The site on this four helix bundle protein posed a problem of mixed chemistry. Its helices presented valine, leucine and methionine side chains among acidic and basic residues, so a binder had to cover nonpolar surface while accommodating charges of both signs.

The target sequence was: MPAVRSYRDLKVWQHAMDLTVVVYELTRSFPRDEQYGLTSQVRRSVVSVAANIAEGYGRSTKPAYLNFLRIAQGSLKETETHLILASRLSNCDEAVVTELLSQTDERGRMLRGLIVSLEAHTSH

The starting binder was an antibody Fv: VH: QVQLVQSGAEVKKPGASVKVSCKAFGYTYTGLRAHWVRQAPGQGLEWVGWIIPGNGNTNYAQKFQGRVTMTRDTSISTAYMELSRLRSDDTAVYYCARPRPYSPTAAIWGQGTMVTVSS VL: DIQMTQSPSSVSASVGDRVTIACRASESINGFLNWYQQRPGKAPQLLIYAADKLQSGVPSRFSGSGSGTDFTLTINSLQPEDFATYYCQQYYDYPWTFGGGTKLEIK

Predicted complex (target, then binder):
């Protein structure tokens, strides 16, 4: 009986989804005049992290997979930038953002580890 | 501040069921998981499962599958854990735990509910 | 399931000492590791998350390190209030699993 394999089995995807939920909960407290500004921007970028991991997993070649994982890295850095900005604009406490950035850093390390692992198999 | 308050201690006979409640004060995040963890007297910590209050989705440790049911009432910010067909080795303190709003870690714990199963 | 092996099971130390507690995962959990302190009769309290990040309000004499499978909790300059049981816990995958605990006794 073969195991069903899916991007949903990827730990990096699962943890990216958890981060997405956290960012959505945080941004519910942002001022209403950010609804189409910073709130929209950070939600879009954090959703893109998990979405690009899933997209890459569905590609038929390792170079295509790696490309989407690197796009996910970019989306994660964009998310970090928006969170720092939210703190500087007083949309959330600096302590809250500091804790959340430690979570994005851990996801970033996990994603880089996957990329390095895939690149190592390509070298032979 | 955020506080989780659990229902009081229970004494049960083998074969009975128990339902433990966990009410959250100052915690409005229905998309974050509510976890249940137990600790038998003098023993370590054992994860029972989680529920997402917003949609009712659950995940149970295999050991409890078929005996545990987790539910919620979001109108009173309360999660529930029911354990059926109790055995003496179900005697434990049952904790609810929730992440802080901006972290997936279990940083907020209820005071615990002692469940004693004795014949 | 990911097994968490914690050592030692107990340690006796004096106020001012440095204490190190080890935790080993049966497979890589990256840095998805918590450390908890539990005083008798109380719920666990989070000390360290993400292997090495100090929870807000926790004294800086606590620190965590490690990645992958091998982790440590260090208490520098042990204080009388540090008498407790300490647990590691992985949150990389479900089910969540905990180490067996380390009881810290102060001489």
């Amino acid at each position: 009986m073969p195991a069903v394999r899916s991007y949903r089995d990827l730990k990096v995807w699962q943890h990216a989804m958890d981060l997405t939920v956290v960012v959505y909960e945080l941004t519910r407290s942002f001022p209403r005049d950010e609804q189409y500004g910073l709130t929209s921007q950070v939600r879009r970028s954090v959703v893109s992290v998990a979405a690009n991991i899933a997209e890459g997993y569905g590609r038929s070649t390792k170079p295509a997979y790696l490309n989407f994982l690197r796009i996910a890295q970019g989306s994660l850095k964009e998310t970090e930038t928006h969170l720092i900005l939210a703190s500087r604009l007083s949309n959330c406490d600096e302590a809250v953002v500091t804790e959340l950035l430690s979570q994005t850093d851990e996801r970033g390390r996990m994603l880089r580890g996957l990329i390095v692992s895939l690149e190592a198999h390509t070298s032979h | 501040q955020v506080q989780l308050v659990q229902s009081g201690a229970e004494v049960k006979k083998p074969g009975a069921s128990v339902k433990v409640s966990c009410k959250a004060f100052g915690y409005t995040y229905t998309g974050l998981r509510a976890h249940w963890v137990r600790q038998a007297p003098g023993q370590g910590l054992e994860w029972v499962g989680w529920i997402i209050p917003g949609n009712g989705n659950t995940n149970y440790a295999q050991k409890f599958q078929g005996r545990v049911t987790m539910t919620r009432d979001t109108s009173i910010s309360t999660a529930y854990m029911e354990l059926s067909r109790l055995r003496s080795d179900d005697t434990a303190v049952y904790y609810c735990a929730r992440p802080r709003p901006y972290s997936p870690t279990a940083a907020i714990w209820g005071q615990g509910t002692m469940v004693t199963v004795s014949s | 399931d990911i097994q968490m092996t914690q050592s030692p099971s107990s340690v006796s130390a004096s106020v001012g000492d440095r204490v190190t507690i080890a935790c080993r995962a049966s497979e890589s959990i990256n840095g998805f590791l918590n450390w908890y302190q539990q005083r008798p009769g109380k719920a666990p309290q989070l000390l360290i998350y993400a292997a090495d990040k100090l929870q807000s309000g926790v004294p800086s004499r606590f620190s965590g390190s490690g990645s992958g499978t091998d982790f440590t909790l260090t208490i520098n300059s042990l204080q009388p209030e540090d008498f407790a049981t300490y647990y590691c816990q992985q949150y990389y995958d479900y089910p969540w699993t905990f180490g067996g605990g380390t009881k810290l006794e102060i001489k």

HC and LC denote the binder's heavy and light chains, and numbering is sequential along each chain. All structures were computer models, and the binding effects were predicted from them rather than measured. Each mutant was compared with the reference, the best design up to that point.

The LC N30Y mutant was predicted to gain affinity and became the reference. In CDR-L1, asparagine had only grazed target E106 and M110, whereas tyrosine rested against M110. The aromatic ring probably covered the methionine better than a small, polar amide could.

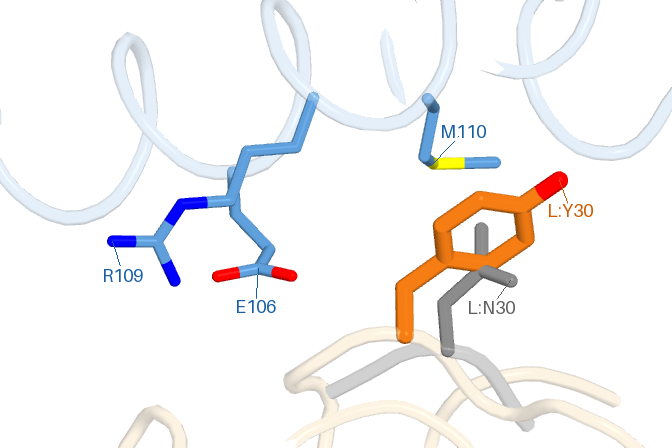
LC N30Y is shown with the old side chain in gray, the new one in orange, and target E106, R109 and M110 in blue. Throughout, dashed lines are the polar contacts of just the one model drawn; the text counts only contacts that most of the models share.

Between the reference and the LC G31K mutant, the predicted better binder was the reference, by a wide margin. This CDR-L1 glycine had lightly touched target E106. The mutant could not be placed reliably on the target, so no contacts explained the loss, although lysine may have been too large for the space.

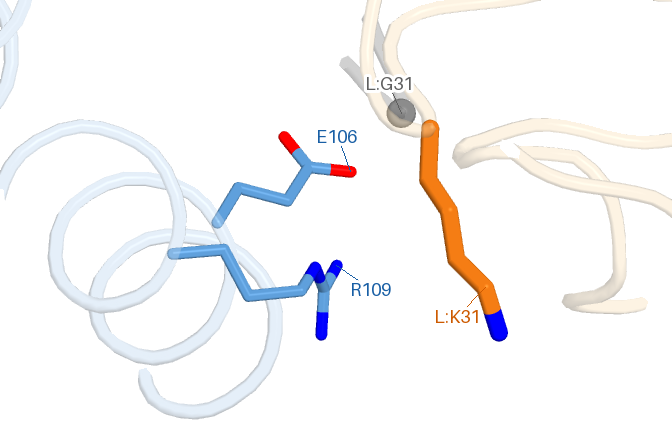
LC G31K is shown with target E106 and R109.

The double mutant HC Y102F/P104D behaved in the models as an improved binder, and both CDR-H3 replacements were kept. Phenylalanine preserved the tyrosine's packing on target L26 and V96 and its backbone hydrogen bond to Q103, and also reached E25. Aspartate lay against target Q103 as proline had, adding a salt bridge to R107 while approaching the like charge of E106. LC Y91 also gained contact with target E106. The salt bridge or the less polar ring could have helped, but their effects were not separated.

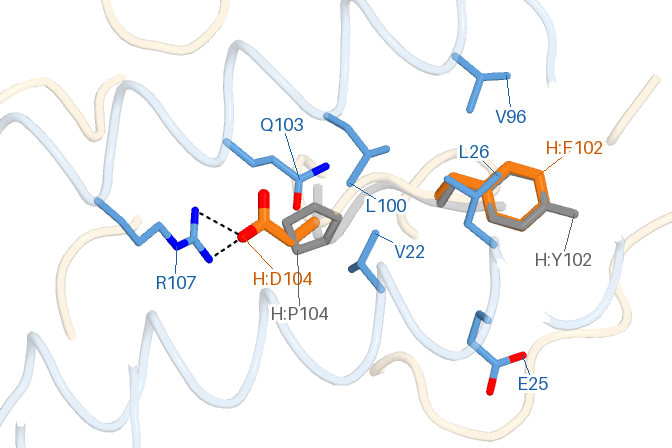
HC Y102F and P104D are shown with target residues including E25, L26, V96, Q103 and R107.

HC P101E was predicted to leave the Fv a far poorer binder and was discarded. Proline had brushed target E99, and glutamate found no stable partner. Losing the proline may have loosened CDR-H3, and an added negative charge may have been unwelcome near an acidic surface.

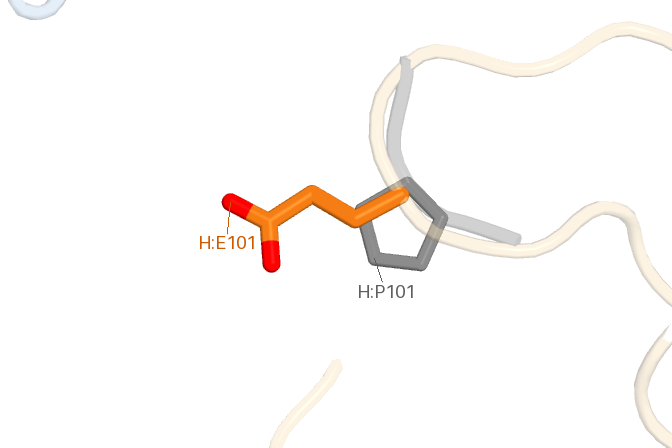
HC P101E is shown, with no target residue close enough to be drawn.

Set against the reference, LC P95D showed superior predicted binding and was carried forward. Neither residue at this CDR-L3 position made steady contact with the target. Elsewhere, HC L32 gained packing on target D18 and V21, while HC D104 lost its packing on target Q103 and drew near the like charge of D18. The benefit was presumably indirect, and these mixed changes did not clearly explain it.

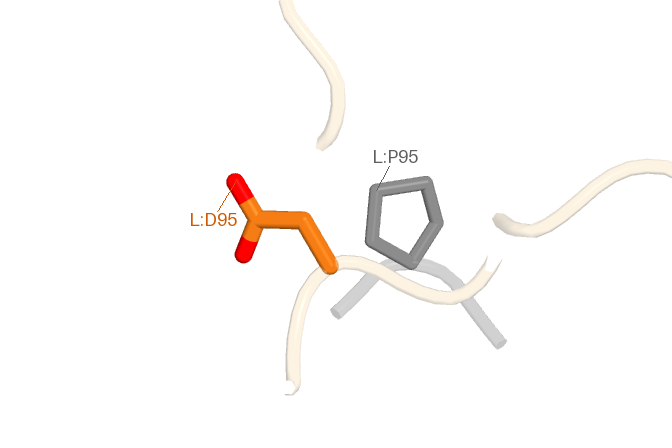
LC P95D is shown, with no target residue near enough to appear.

The HC D104Q mutant was expected to bind less well than the reference, so aspartate stayed. Glutamine removed the like-charge pairings with target D18 and E106, packed against D18, V22 and Q103, and hydrogen-bonded to Q103. However, the salt bridge to target R107 disappeared, as did the hydrogen bonds from HC S103 and LC Y49 to target E99 and the bridge from LC D93 to target K11. Together, these losses apparently outweighed the new packing.

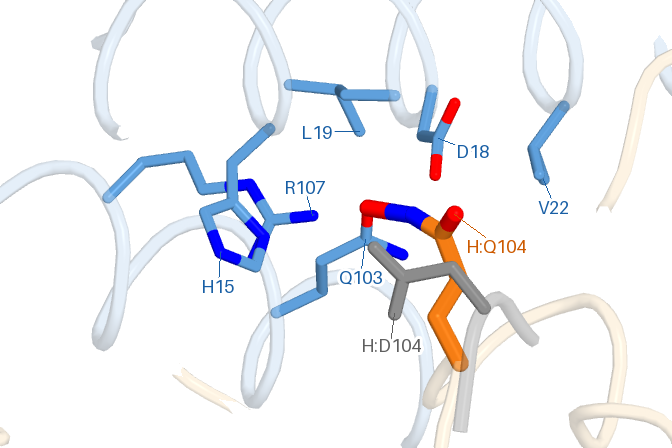
HC D104Q is shown with target residues including D18, V22, Q103 and R107.

The HC G31M mutant was predicted to keep roughly the affinity of the reference and was not adopted. Glycine and methionine at this CDR-H1 position both merely skimmed target V21, although LC Y92 gained packing on target H15. The longer side chain seemed to bury little additional surface.

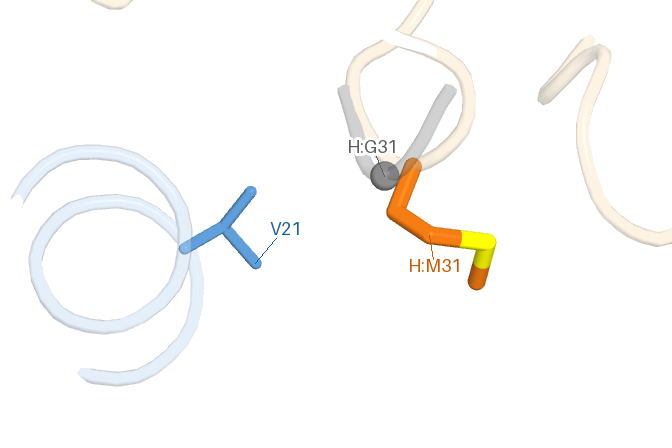
HC G31M is shown with target V21.

Of the reference and the mutant combining HC L32Y with LC Y94F, the reference was the better predicted binder. In CDR-H1, leucine had lain against target D18 and V21, whereas tyrosine covered V21, V22 and E25. In CDR-L3, phenylalanine kept the packing on target Q14, H15 and D18 but, lacking the hydroxyl, lost the hydrogen bonds to H15 and D18. The bridge from LC D93 to target K11 also broke. These polar losses were a plausible cause, but neither replacement was tested alone.

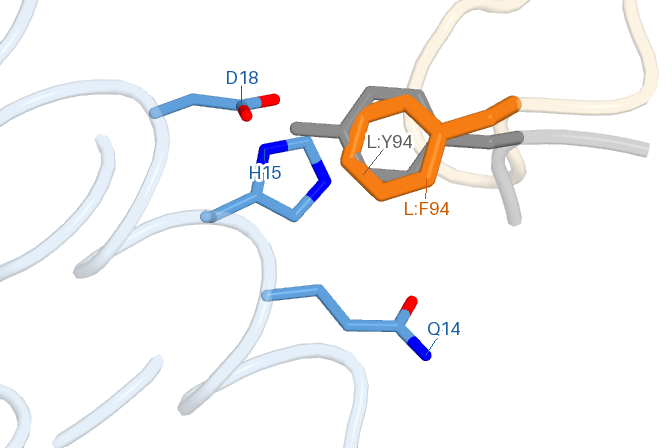
LC Y94F is shown with target Q14, H15 and D18.

HC Y29F behaved as a weaker binder in the models and was dropped. Both rings at this CDR-H1 position lay against target E25, so the local contact did not explain the decline. Elsewhere, packing was lost between HC S103 and target E99 and between LC Y30 and target G113, and HC D104 moved away from target E106. Removing the hydroxyl may have shifted how the Fv sat.

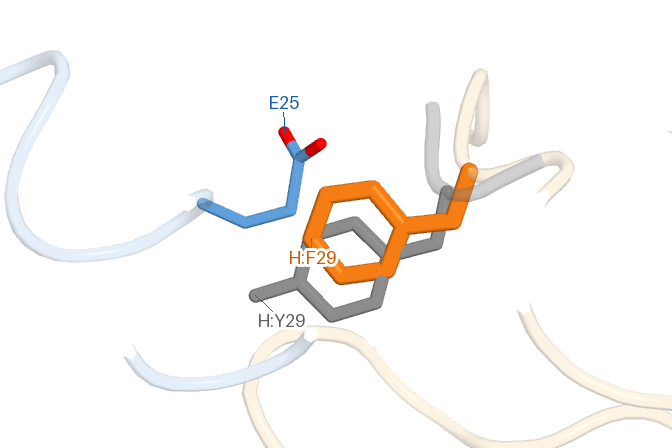
HC Y29F is shown with target E25.

HC R33Y together with LC Y30H was predicted to make the Fv a much poorer binder, and the reference stood. HC R33, in CDR-H1, had formed a salt bridge with target D18, and LC Y30 had covered target M110 and G113. The mutant gave no trustworthy bound structure, so its contacts were unknown and the loss could not be assigned to either replacement.

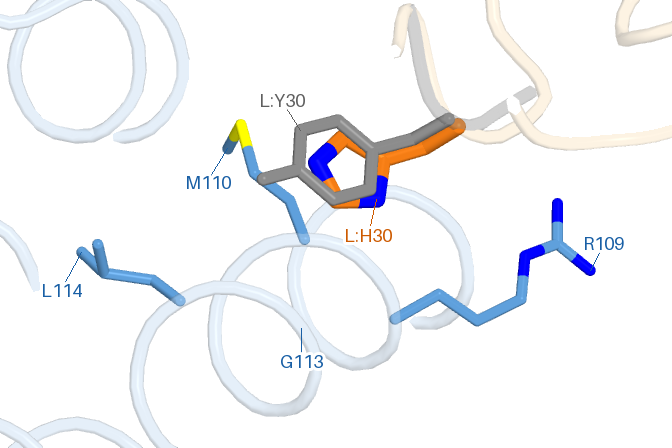
LC Y30H, laid onto the earlier design's pose, is shown with target R109, M110, G113 and L114.

When HC R33Y/D104T was set against the reference, its computed binding was about the same, and it was not retained. The salt bridges to target D18 and R107 gave way to tyrosine packing on D18 and threonine packing on D18 and Q103. Threonine and HC S103 formed hydrogen bonds to target Q103, and HC T105 to target E99. Meanwhile, HC F102 lost its backbone bond to target Q103, and target E99 lost its packing with HC S103 and its bond to LC Y49. A rearranged neutral network thus seemed able to stand in for the charged one.

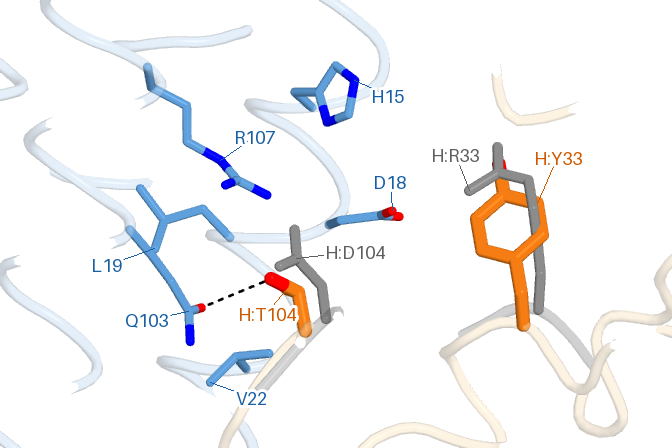
HC R33Y and D104T are shown with target residues including D18, Q103 and R107.

The LC Y49K mutant was expected to bind about as well as the reference, which remained in place. This framework position exchanged a hydrogen bond to target E99 for a salt bridge with the same residue. The cost of stripping water from lysine may have offset the added attraction.

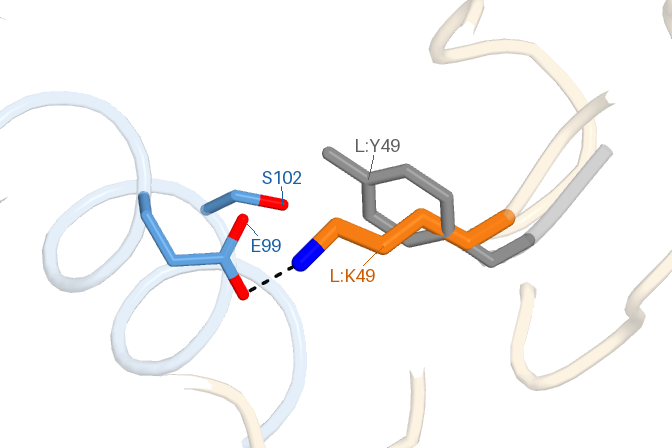
LC Y49K is shown with target E99 and S102.

The HC P101Y mutant was predicted to lose affinity and was set aside. Proline had no persistent target contact in this reference, and tyrosine only grazed target E25. The hydrogen bond from LC Y49 to target E99 and the bridge from LC D93 to target K11 were lost. Taken with the glutamate result, this suggested that proline served mainly to shape CDR-H3.

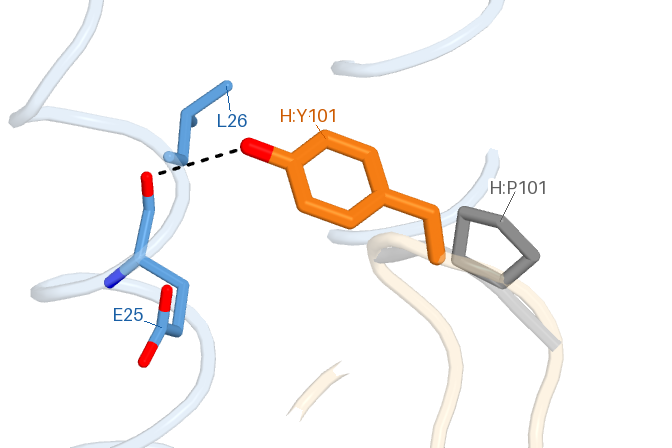
HC P101Y is shown with target E25 and L26.

Between LC Y30F and the reference, neither was clearly the better predicted binder, and tyrosine was kept. Phenylalanine stayed against target M110 while trading contact with G113 for R109. The ring therefore appeared to matter more than the hydroxyl here.

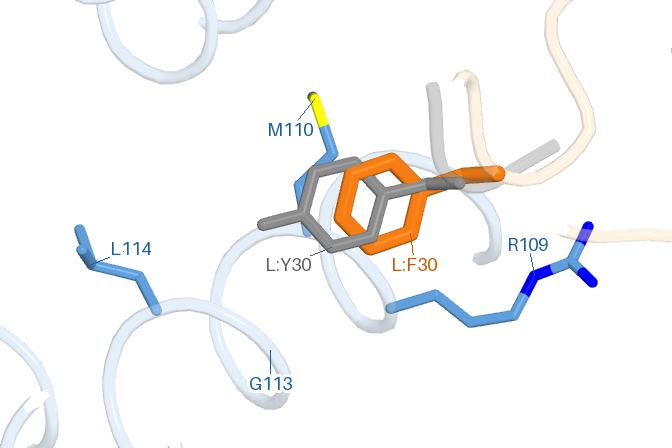
LC Y30F is shown with target R109, M110, G113 and L114.

LC Y49F behaved in the models as roughly equivalent to the reference and was not taken up. The hydrogen bond to target E99 was replaced by packing against E99 and S102. As with lysine, one kind of contact seemed to substitute for another.

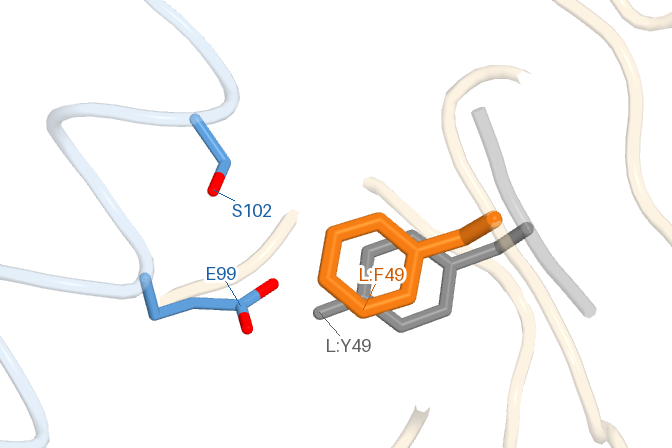
LC Y49F is shown with target E99 and S102.

The best design overall carried HC Y102F, HC P104D, LC N30Y and LC P95D. It was predicted to bind far better than the starting Fv, and its interface was modelled with confidence.

Its sequence was: VH: QVQLVQSGAEVKKPGASVKVSCKAFGYTYTGLRAHWVRQAPGQGLEWVGWIIPGNGNTNYAQKFQGRVTMTRDTSISTAYMELSRLRSDDTAVYYCARPRPFSDTAAIWGQGTMVTVSS VL: DIQMTQSPSSVSASVGDRVTIACRASESIYGFLNWYQQRPGKAPQLLIYAADKLQSGVPSRFSGSGSGTDFTLTINSLQPEDFATYYCQQYYDYDWTFGGGTKLEIK

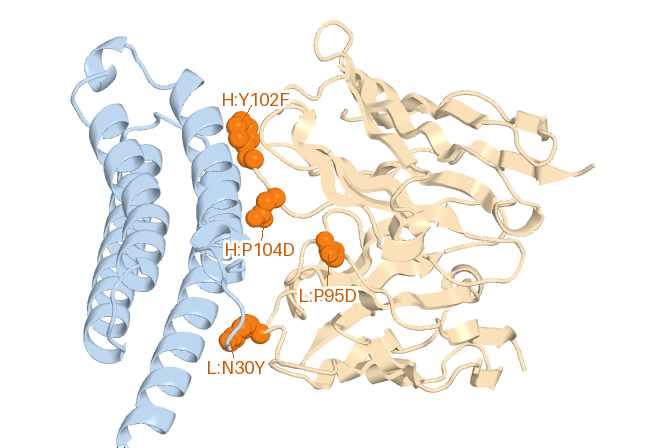
The whole final complex is shown with the target in pale blue, the binder in pale orange and the side chains that differ from the start as orange spheres.

Overall, the predictions favored aromatic rings on the target's nonpolar patches: tyrosine or phenylalanine at LC 30 against target M110, and HC F102 against target L26 and V96. LC F32 and Y92 added cover over target M110, and HC L32 over target V21. Around these patches, the favored design paired HC R33 with target D18, HC R100 with target E99, HC D104 with target R107 and LC D93 with target K11, while LC Y94 hydrogen-bonded to target H15 and D18. Tyrosine at HC 33 with threonine at HC 104 was a comparable alternative, and LC 49 accepted tyrosine, phenylalanine or lysine. The predictions also preferred tyrosine to phenylalanine at HC 29 and, away from direct contact, aspartate to proline at LC 95. The changes to avoid were lysine in place of LC G31, glutamate or tyrosine in place of HC P101, glutamine at HC 104, and the combinations of HC L32Y with LC Y94F and of HC R33Y with LC Y30H.